A nanobody against a UPF0758 domain

An arginine on a loop between helices marks this site on a UPF0758 domain-containing protein from Micrococcaceae. A helical face and the N-terminal tail make up most of the rest. All structures and effects on binding here come from prediction, not laboratory measurement.

Target sequence: MREHTSIAQMSIGDRPRERLLSVGIRRLRDVEVLAVIIGSGIRSCSSVELAARILHRTSGAAGLAEASLEQLLEVDGVGPALAMRIVAGSELSRRAARRAKG

Starting nanobody: EVQLQASGGGFVQPGGSLRLSCAASGYNLSIFDMGWFRQAPGKEREFVSAIESSEGSPTYYADSVKGRFTISRDNSKNTVYLQMNSLRAEDTATYYCAPVYVYSGGYSPLFYDYWGQGTQVTVSS

In silico complex, binder last:
């Protein structure tokens, strides 16, 4: 069991991208998956923290899939480029799911 | 905004038990890892326990509480619990719950403003 009484800086191996490479996409938590999509954070906010803000606003990954560009832009730290990337990614996934059914 | 409500504290004799609850309205706690923290007067806030949001819900404990405390979550009730058994005087503190991100080297707080007021646990004979 991991035990620690203080906040520690995240090591390189604990970063979502590095965890993706080491443990695979299916082992990542939703916040980590979104952090990978975000890539780099902003000056005031890490990619994990920004991912958490987005998932809080959308009430999870399912809500993220339905989020509008405007809804995402309301999240503190989310600019137009990131919001468009998320919406486009969600739309591509939706199209892929439809084609797999049909 | 999220409002976390830690509850279930109280007065208990050494060796006794308490169960703390952490609930939120309008917010899905299952999205995030959750942690319990405590702070005694004049001391720094310290980590007590955490539970991951991932499948299997891995749990973590500070050495001082290992074997006596059990963290759990019930996503259908949107609640996280801390079962505290074999309580000792040194467990006296205000207990807080908060969303965190757990990683191999420790944890990172999420939403720093959400720590709330906590719930008091007092263990004395």
């Amino acid at each position: 069991m991991r035990e620690h009484t203080s906040i520690a800086q995240m090591s390189i191996g604990d970063r979502p991208r590095e965890r993706l490479l080491s443990v695979g996409i299916r082992r990542l938590r939703d916040v980590e998956v979104l952090a990978v999509i975000i890539g780099s954070g902003i000056r005031s906010c890490s990619s994990v923290e920004l991912a958490a803000r987005i998932l809080h606003r959308t009430s999870g990954a399912a809500g993220l899939a339905e989020a509008s560009l405007e809804q995402l832009l309301e999240v503190d730290g989310v600019g137009p480029a990131l919001a468009m990337r998320i919406v486009a990614g969600s739309e591509l996934s939706r199209r892929a799911a439809r084609r797999a059914k049909g | 905004e999220v409002q976390l409500q830690a509850s279930g504290g109280g007065f208990v004799q050494p060796g006794g038990s308490l169960r703390l609850s952490c609930a939120a309205s309008g917010y899905n706690l299952s999205i995030f890892d959750m942690g319990w923290f405590r702070q005694a007067p004049g001391k720094e806030r310290e980590f007590v326990s955490a539970i991951e949001s991932s499948e299997g819900s891995p749990t973590y404990y500070a050495d001082s509480v290992k074997g006596r405390f059990t963290i759990s979550r019930d996503n259908s009730k949107n609640t996280v619990y801390l079962q505290m058994n074999s309580l000792r005087a040194e467990d006296t503190a205000t207990y807080y719950c908060a969303p965190v991100y757990v990683y191999s080297g420790g944890y990172s707080p999420l939403f720093y403003d959400y720590w709330g007021q906590g719930t008091q646990v007092t263990v004395s004979s």

Numbering is sequential along each chain, with no antibody scheme, and every swap is in the binder. Initially, binder D33 forms a salt bridge with that arginine, target R29. In CDR3, Y101 hydrogen-bonds to target E32, while F111 lies against target A52, R53 and H56. This design is the current lead until a candidate beats it.

The first candidate, Y103R in CDR3, is predicted to impair binding severely. The tyrosine rests on target M10 and D14. The arginine keeps M10 but ends up beside target R15, and the nanobody moves. Repulsion between like charges and loss of the ring may both contribute.

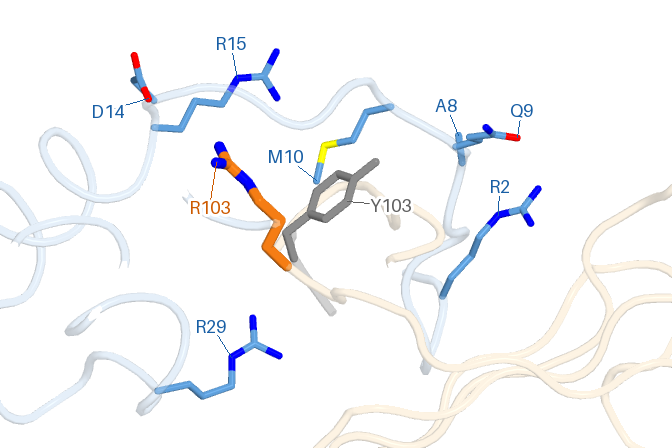
Y103R near target M10, D14 and R15, with the old side chain gray, the new one orange and target residues blue. These views use one predicted model apiece and draw its polar contacts as dashes; the text goes by what most predictions agree on, which may be fewer bonds.

With S108Q, also in CDR3, computed binding is essentially unchanged. The serine only grazes target I7, whereas glutamine reaches target E49 and hydrogen-bonds to it. That added bond evidently buys little.

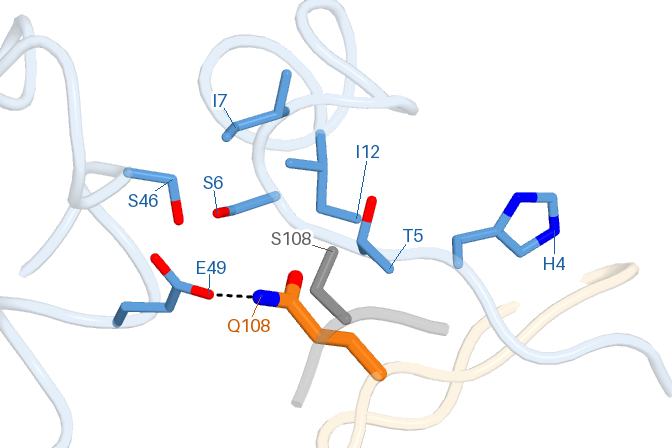
S108Q among target H4, I7 and E49.

Pairing the CDR3 swaps V102R and L110Y sends computed binding sharply down. V102 had a backbone hydrogen bond to target R29, and L110 sat against target A52. The candidate cannot be placed reliably, so charge repulsion and crowding are only guesses.

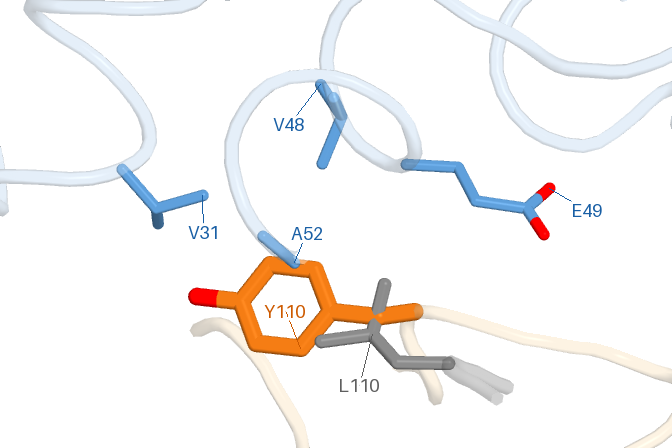
L110Y beside target V48, E49 and A52.

S53H in CDR2 with Y107F in CDR3 is predicted to impair binding greatly. The original residues merely brush target R29 and H4, respectively. No trustworthy arrangement emerges, and those faint contacts do not explain why.

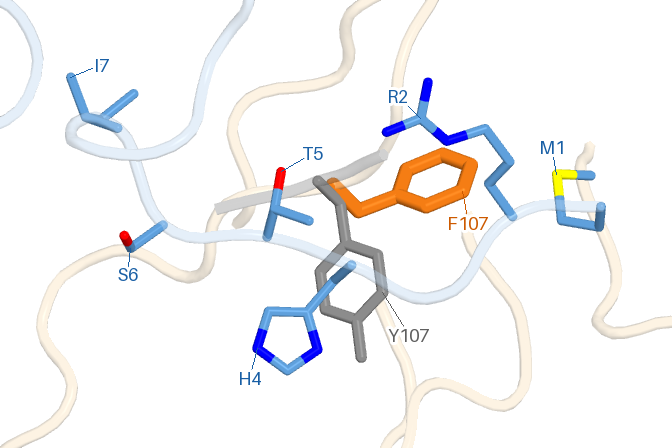
Y107F beside target M1, R2 and H4.

Y112L, late in CDR3, leaves computed binding about level. The tyrosine hardly reaches target E49 and the leucine makes no lasting contact, so the ring seems dispensable.

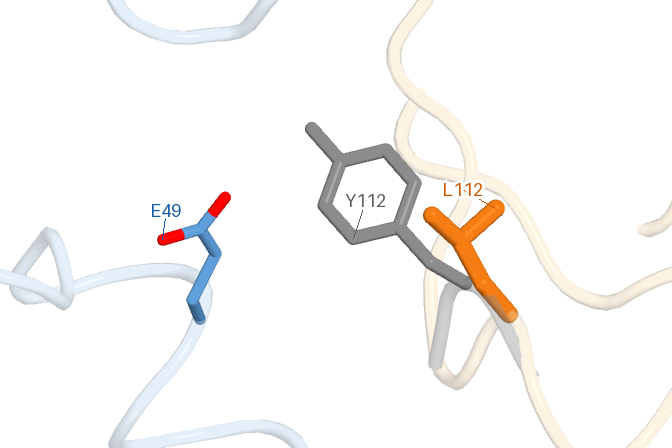
Y112L near target E49.

Computed binding goes down with Y103S and S104N together. Position 103 trades target M10 and D14 for R15, and position 104 loses its backbone hydrogen bond to D14. The nanobody repositions, and binder D33 and Y101 lose packing against target R29. Either swap could be responsible.

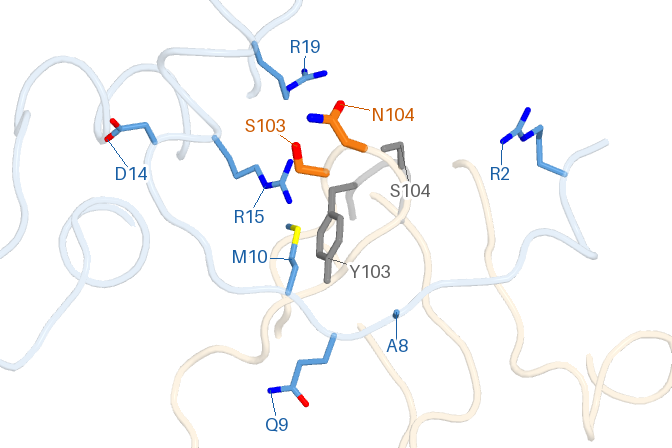
Y103S and S104N near target M10, D14, R15 and R19.

D33E in CDR1 plus G106S in CDR3 is predicted to impair binding. The longer acid keeps the salt bridge to target R29. Position 106, formerly skimming target R2 and H4, now hydrogen-bonds to R15, and binder Y101 leaves target M10 as the complex rearranges. The glycine's flexibility may matter, though the pair cannot show that.

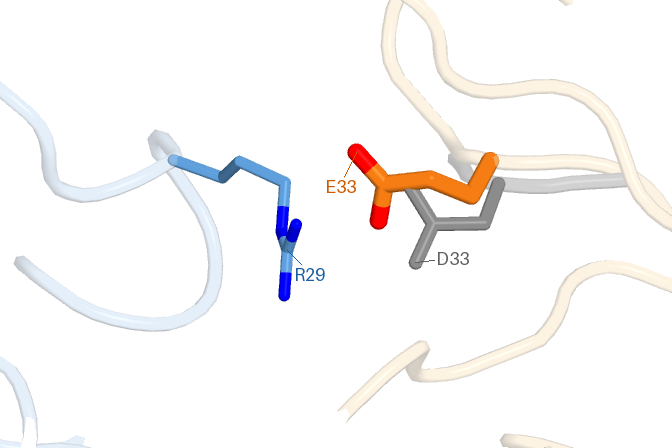
D33E beside target R29.

For F111Y in CDR3, computed binding falls. The ring still covers target A52, R53 and H56, and the residue gains hydrogen bonds to the backbone of A52 and R53. Perhaps these do not repay stripping water from the hydroxyl; the contacts alone show no loss.

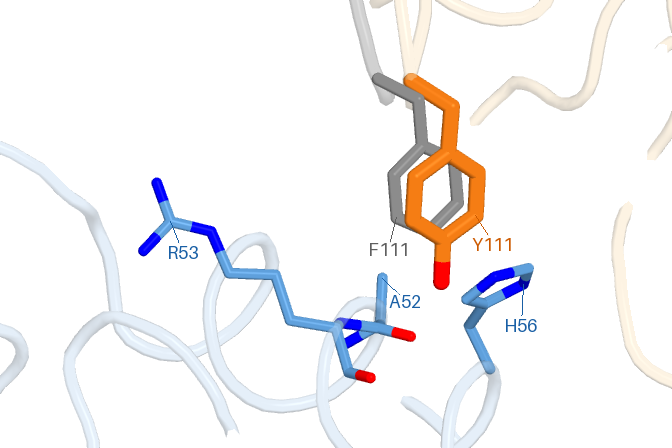
F111Y against target A52, R53 and H56.

S53D is predicted to impair binding. Like the serine, the aspartate only just meets target R29, and no salt bridge forms. An unpaired charge near binder D33 and E52 is a plausible cost.

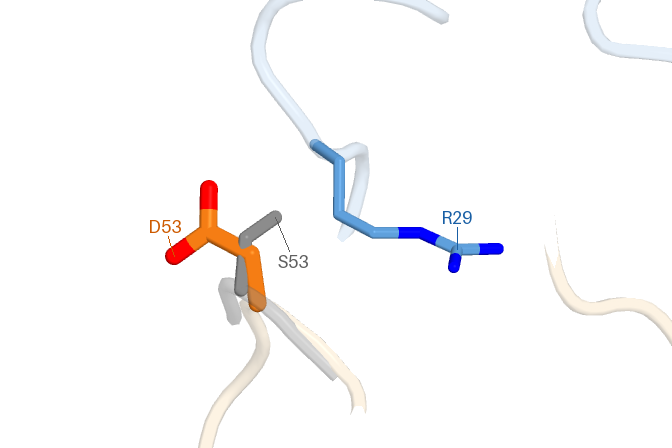
S53D near target R29.

Combining E52I in CDR2 with V102L makes no appreciable difference to computed binding. Isoleucine leans on target R29, which the glutamate scarcely met, and leucine adds target M1 while keeping the backbone bond to R29. Binder Y60 loses M1 and S104 loses its bond to target D14, so gains and losses may cancel.

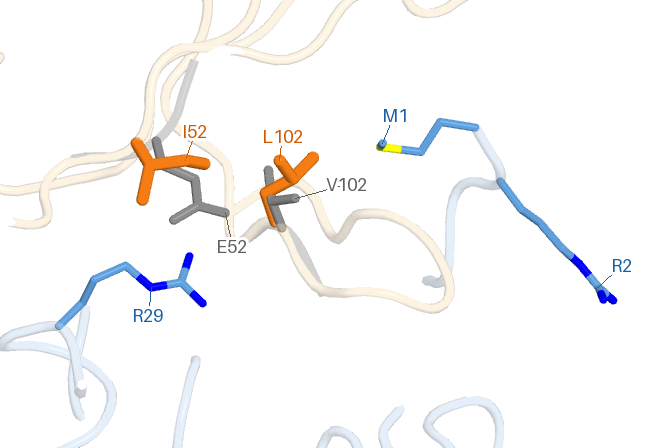
V102L and E52I near target M1, R2 and R29.

S53V is predicted to improve binding. Valine settles against target R29, taking over from binder S54, while binder F32 gains target L55. A compact nonpolar group probably suits the arginine's hydrocarbon stem better than serine or aspartate does. This candidate becomes the current lead.

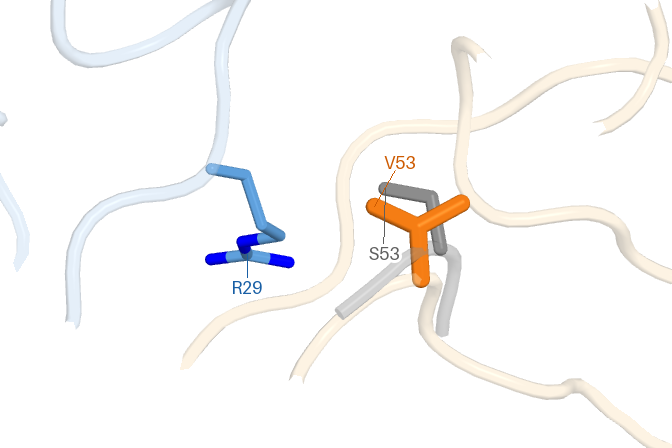
S53V beside target R29.

With Y101F and G105V, both in CDR3, computed binding drops steeply. Y101 lay among target M10, R29 and V48 and hydrogen-bonded to E32, while G105 paired backbone to backbone with target R2. No dependable complex is found. The missing hydroxyl and the branched valine are both suspects.

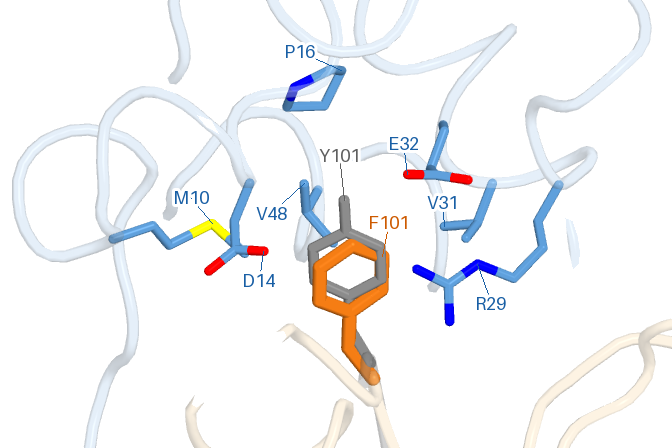
Y101F among target M10, R29, E32 and V48.

E52Y lowers computed binding. In the current lead, E52 forms a salt bridge with target R29, and tyrosine offers only packing in its place. Losing the charge probably matters here, although isoleucine was tolerated alongside V102L before that bridge had formed.

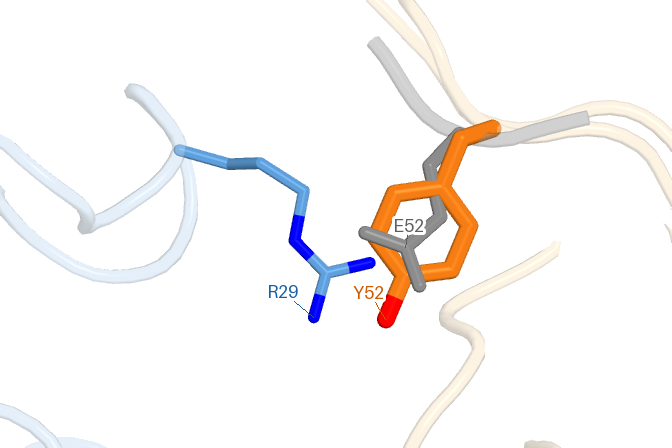
E52Y beside target R29.

S104R is predicted to impair binding. The backbone hydrogen bond to target D14 disappears, the arginine finds no stable partner, and the nanobody slides, with binder F47 and Y60 leaving target M1 for I7. Taken with the earlier asparagine, this suggests the position favors a small residue.

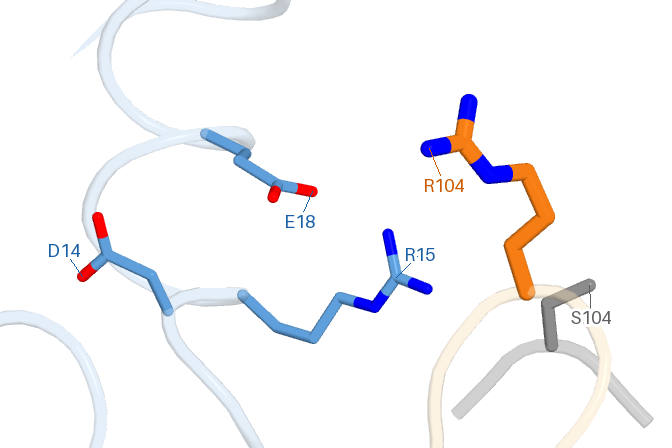
S104R near target D14, R15 and E18.

Computed binding goes up with G105S and S108Y. Serine 105 gives up the glycine's backbone pairing with target R2 but hydrogen-bonds to target S11 and D14. At 108, a lone bond to the target H4 backbone gives way to a ring lying along target H4, T5, S6 and E49, with hydrogen bonds to S46, E49 and the T5 backbone. The tyrosine seems to tie the tail to the helical face more fully than glutamine did, but the credit belongs to the pair. Both swaps enter the current lead.

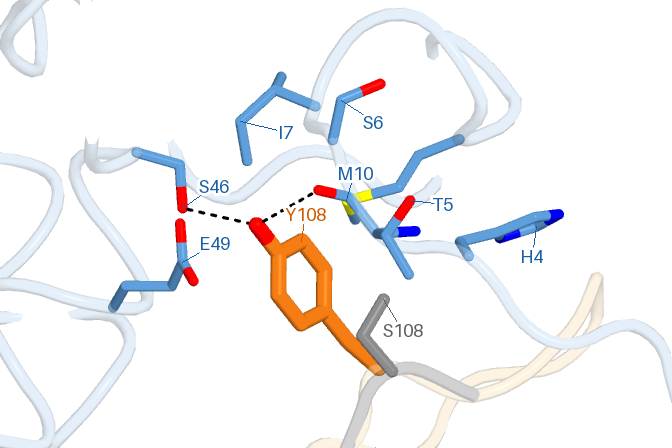
S108Y among target H4, T5, S6, S46 and E49.

Y112K is predicted to improve binding. The tyrosine has no persistent contact, whereas lysine forms a salt bridge with target E49. Since leucine here changed little, the charge is the likely benefit, apparently outweighing the loss of some bonds to target E3 and D14. The current lead takes this swap too.

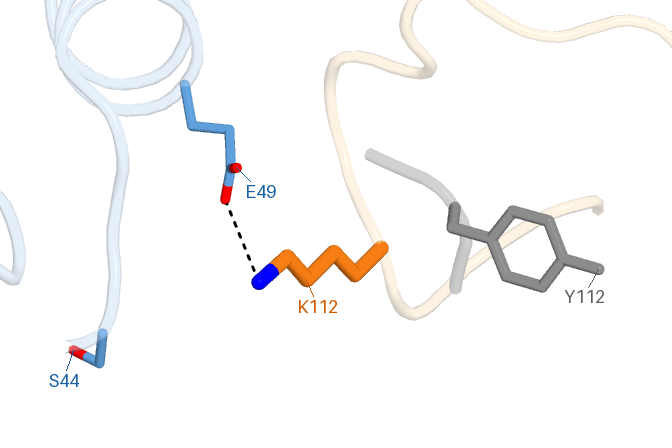
Y112K near target S44 and E49.

Y107Q with Y108K brings computed binding far down. By now Y107 lies along target M1, R2 and E3, pairing its backbone with R2 and H4, while Y108 spans the tail and E49. Neither replacement holds on to the target, and the nanobody is displaced. The rings appear to anchor the tail, though their separate shares are unknown.

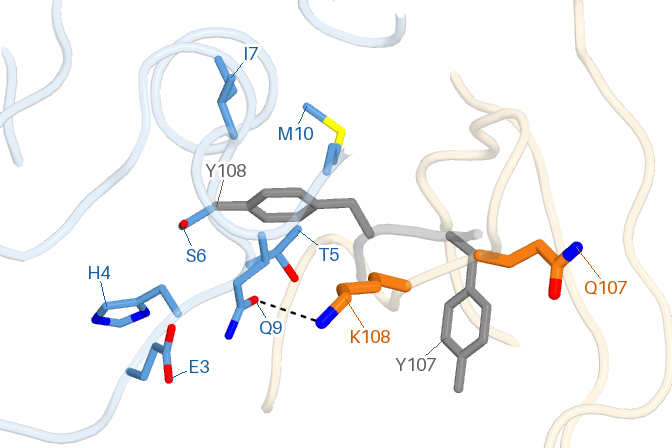
Y107Q and Y108K near target E3, H4, T5 and S6.

G106V is predicted to impair binding heavily. The glycine only skirts target M1, R2 and H4, yet with valine even that is lost, and binder Y101 moves from target M10 to I12 and R15. Much the same movement accompanied G106S, suggesting that the loop needs glycine's backbone freedom.

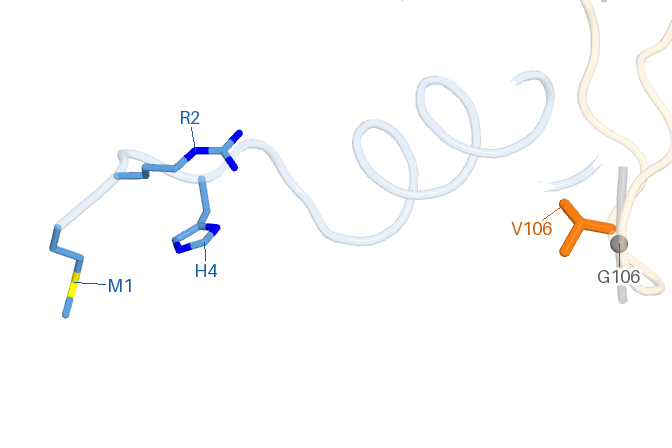
G106V near target M1, R2 and H4.

Y103H causes a large fall in computed binding. Tyrosine contacts target H4, M10 and D14 and hydrogen-bonds to H4, whereas histidine drifts to target R15 and R19 as the nanobody shifts. Arginine and serine also ended up at R15, so the full tyrosine side chain probably holds this loop in register.

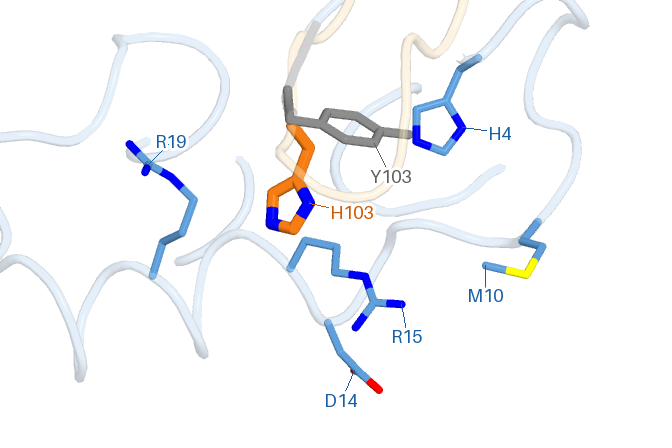
Y103H near target H4, M10, D14, R15 and R19.

The best design overall carries S53V, G105S, S108Y and Y112K. It is predicted to bind far better than the start, and its interface is modelled with confidence.

Final nanobody: EVQLQASGGGFVQPGGSLRLSCAASGYNLSIFDMGWFRQAPGKEREFVSAIEVSEGSPTYYADSVKGRFTISRDNSKNTVYLQMNSLRAEDTATYYCAPVYVYSSGYYPLFKDYWGQGTQVTVSS

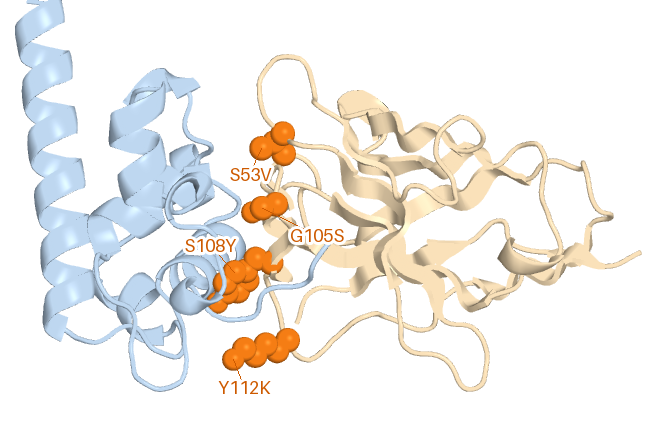
The final complex, with the target pale blue, the binder pale orange and side chains changed from the start as orange spheres.

Around target R29, the predictions favor acids at binder positions 33 and 52 and a compact nonpolar residue at 53. On the helical face they favor phenylalanine at 111 against target A52, R53 and H56, and lysine at 112 opposite target E49. Along the target's tail and the M10 to D14 stretch, they favor tyrosine at 103, small residues at 104 and glycine at 106. Tyrosines at 101, 107 and 108 and serine at 105 also carry the modelled interface, though their support comes from contacts and paired swaps.

The predictions argue against arginine at 103 or 104, another acid at 53, tyrosine at 52 or 111, and bulk at 106. An extra hydrogen bond alone is no assurance of better computed binding, and swaps that draw CDR3 toward target R15 consistently fare worse.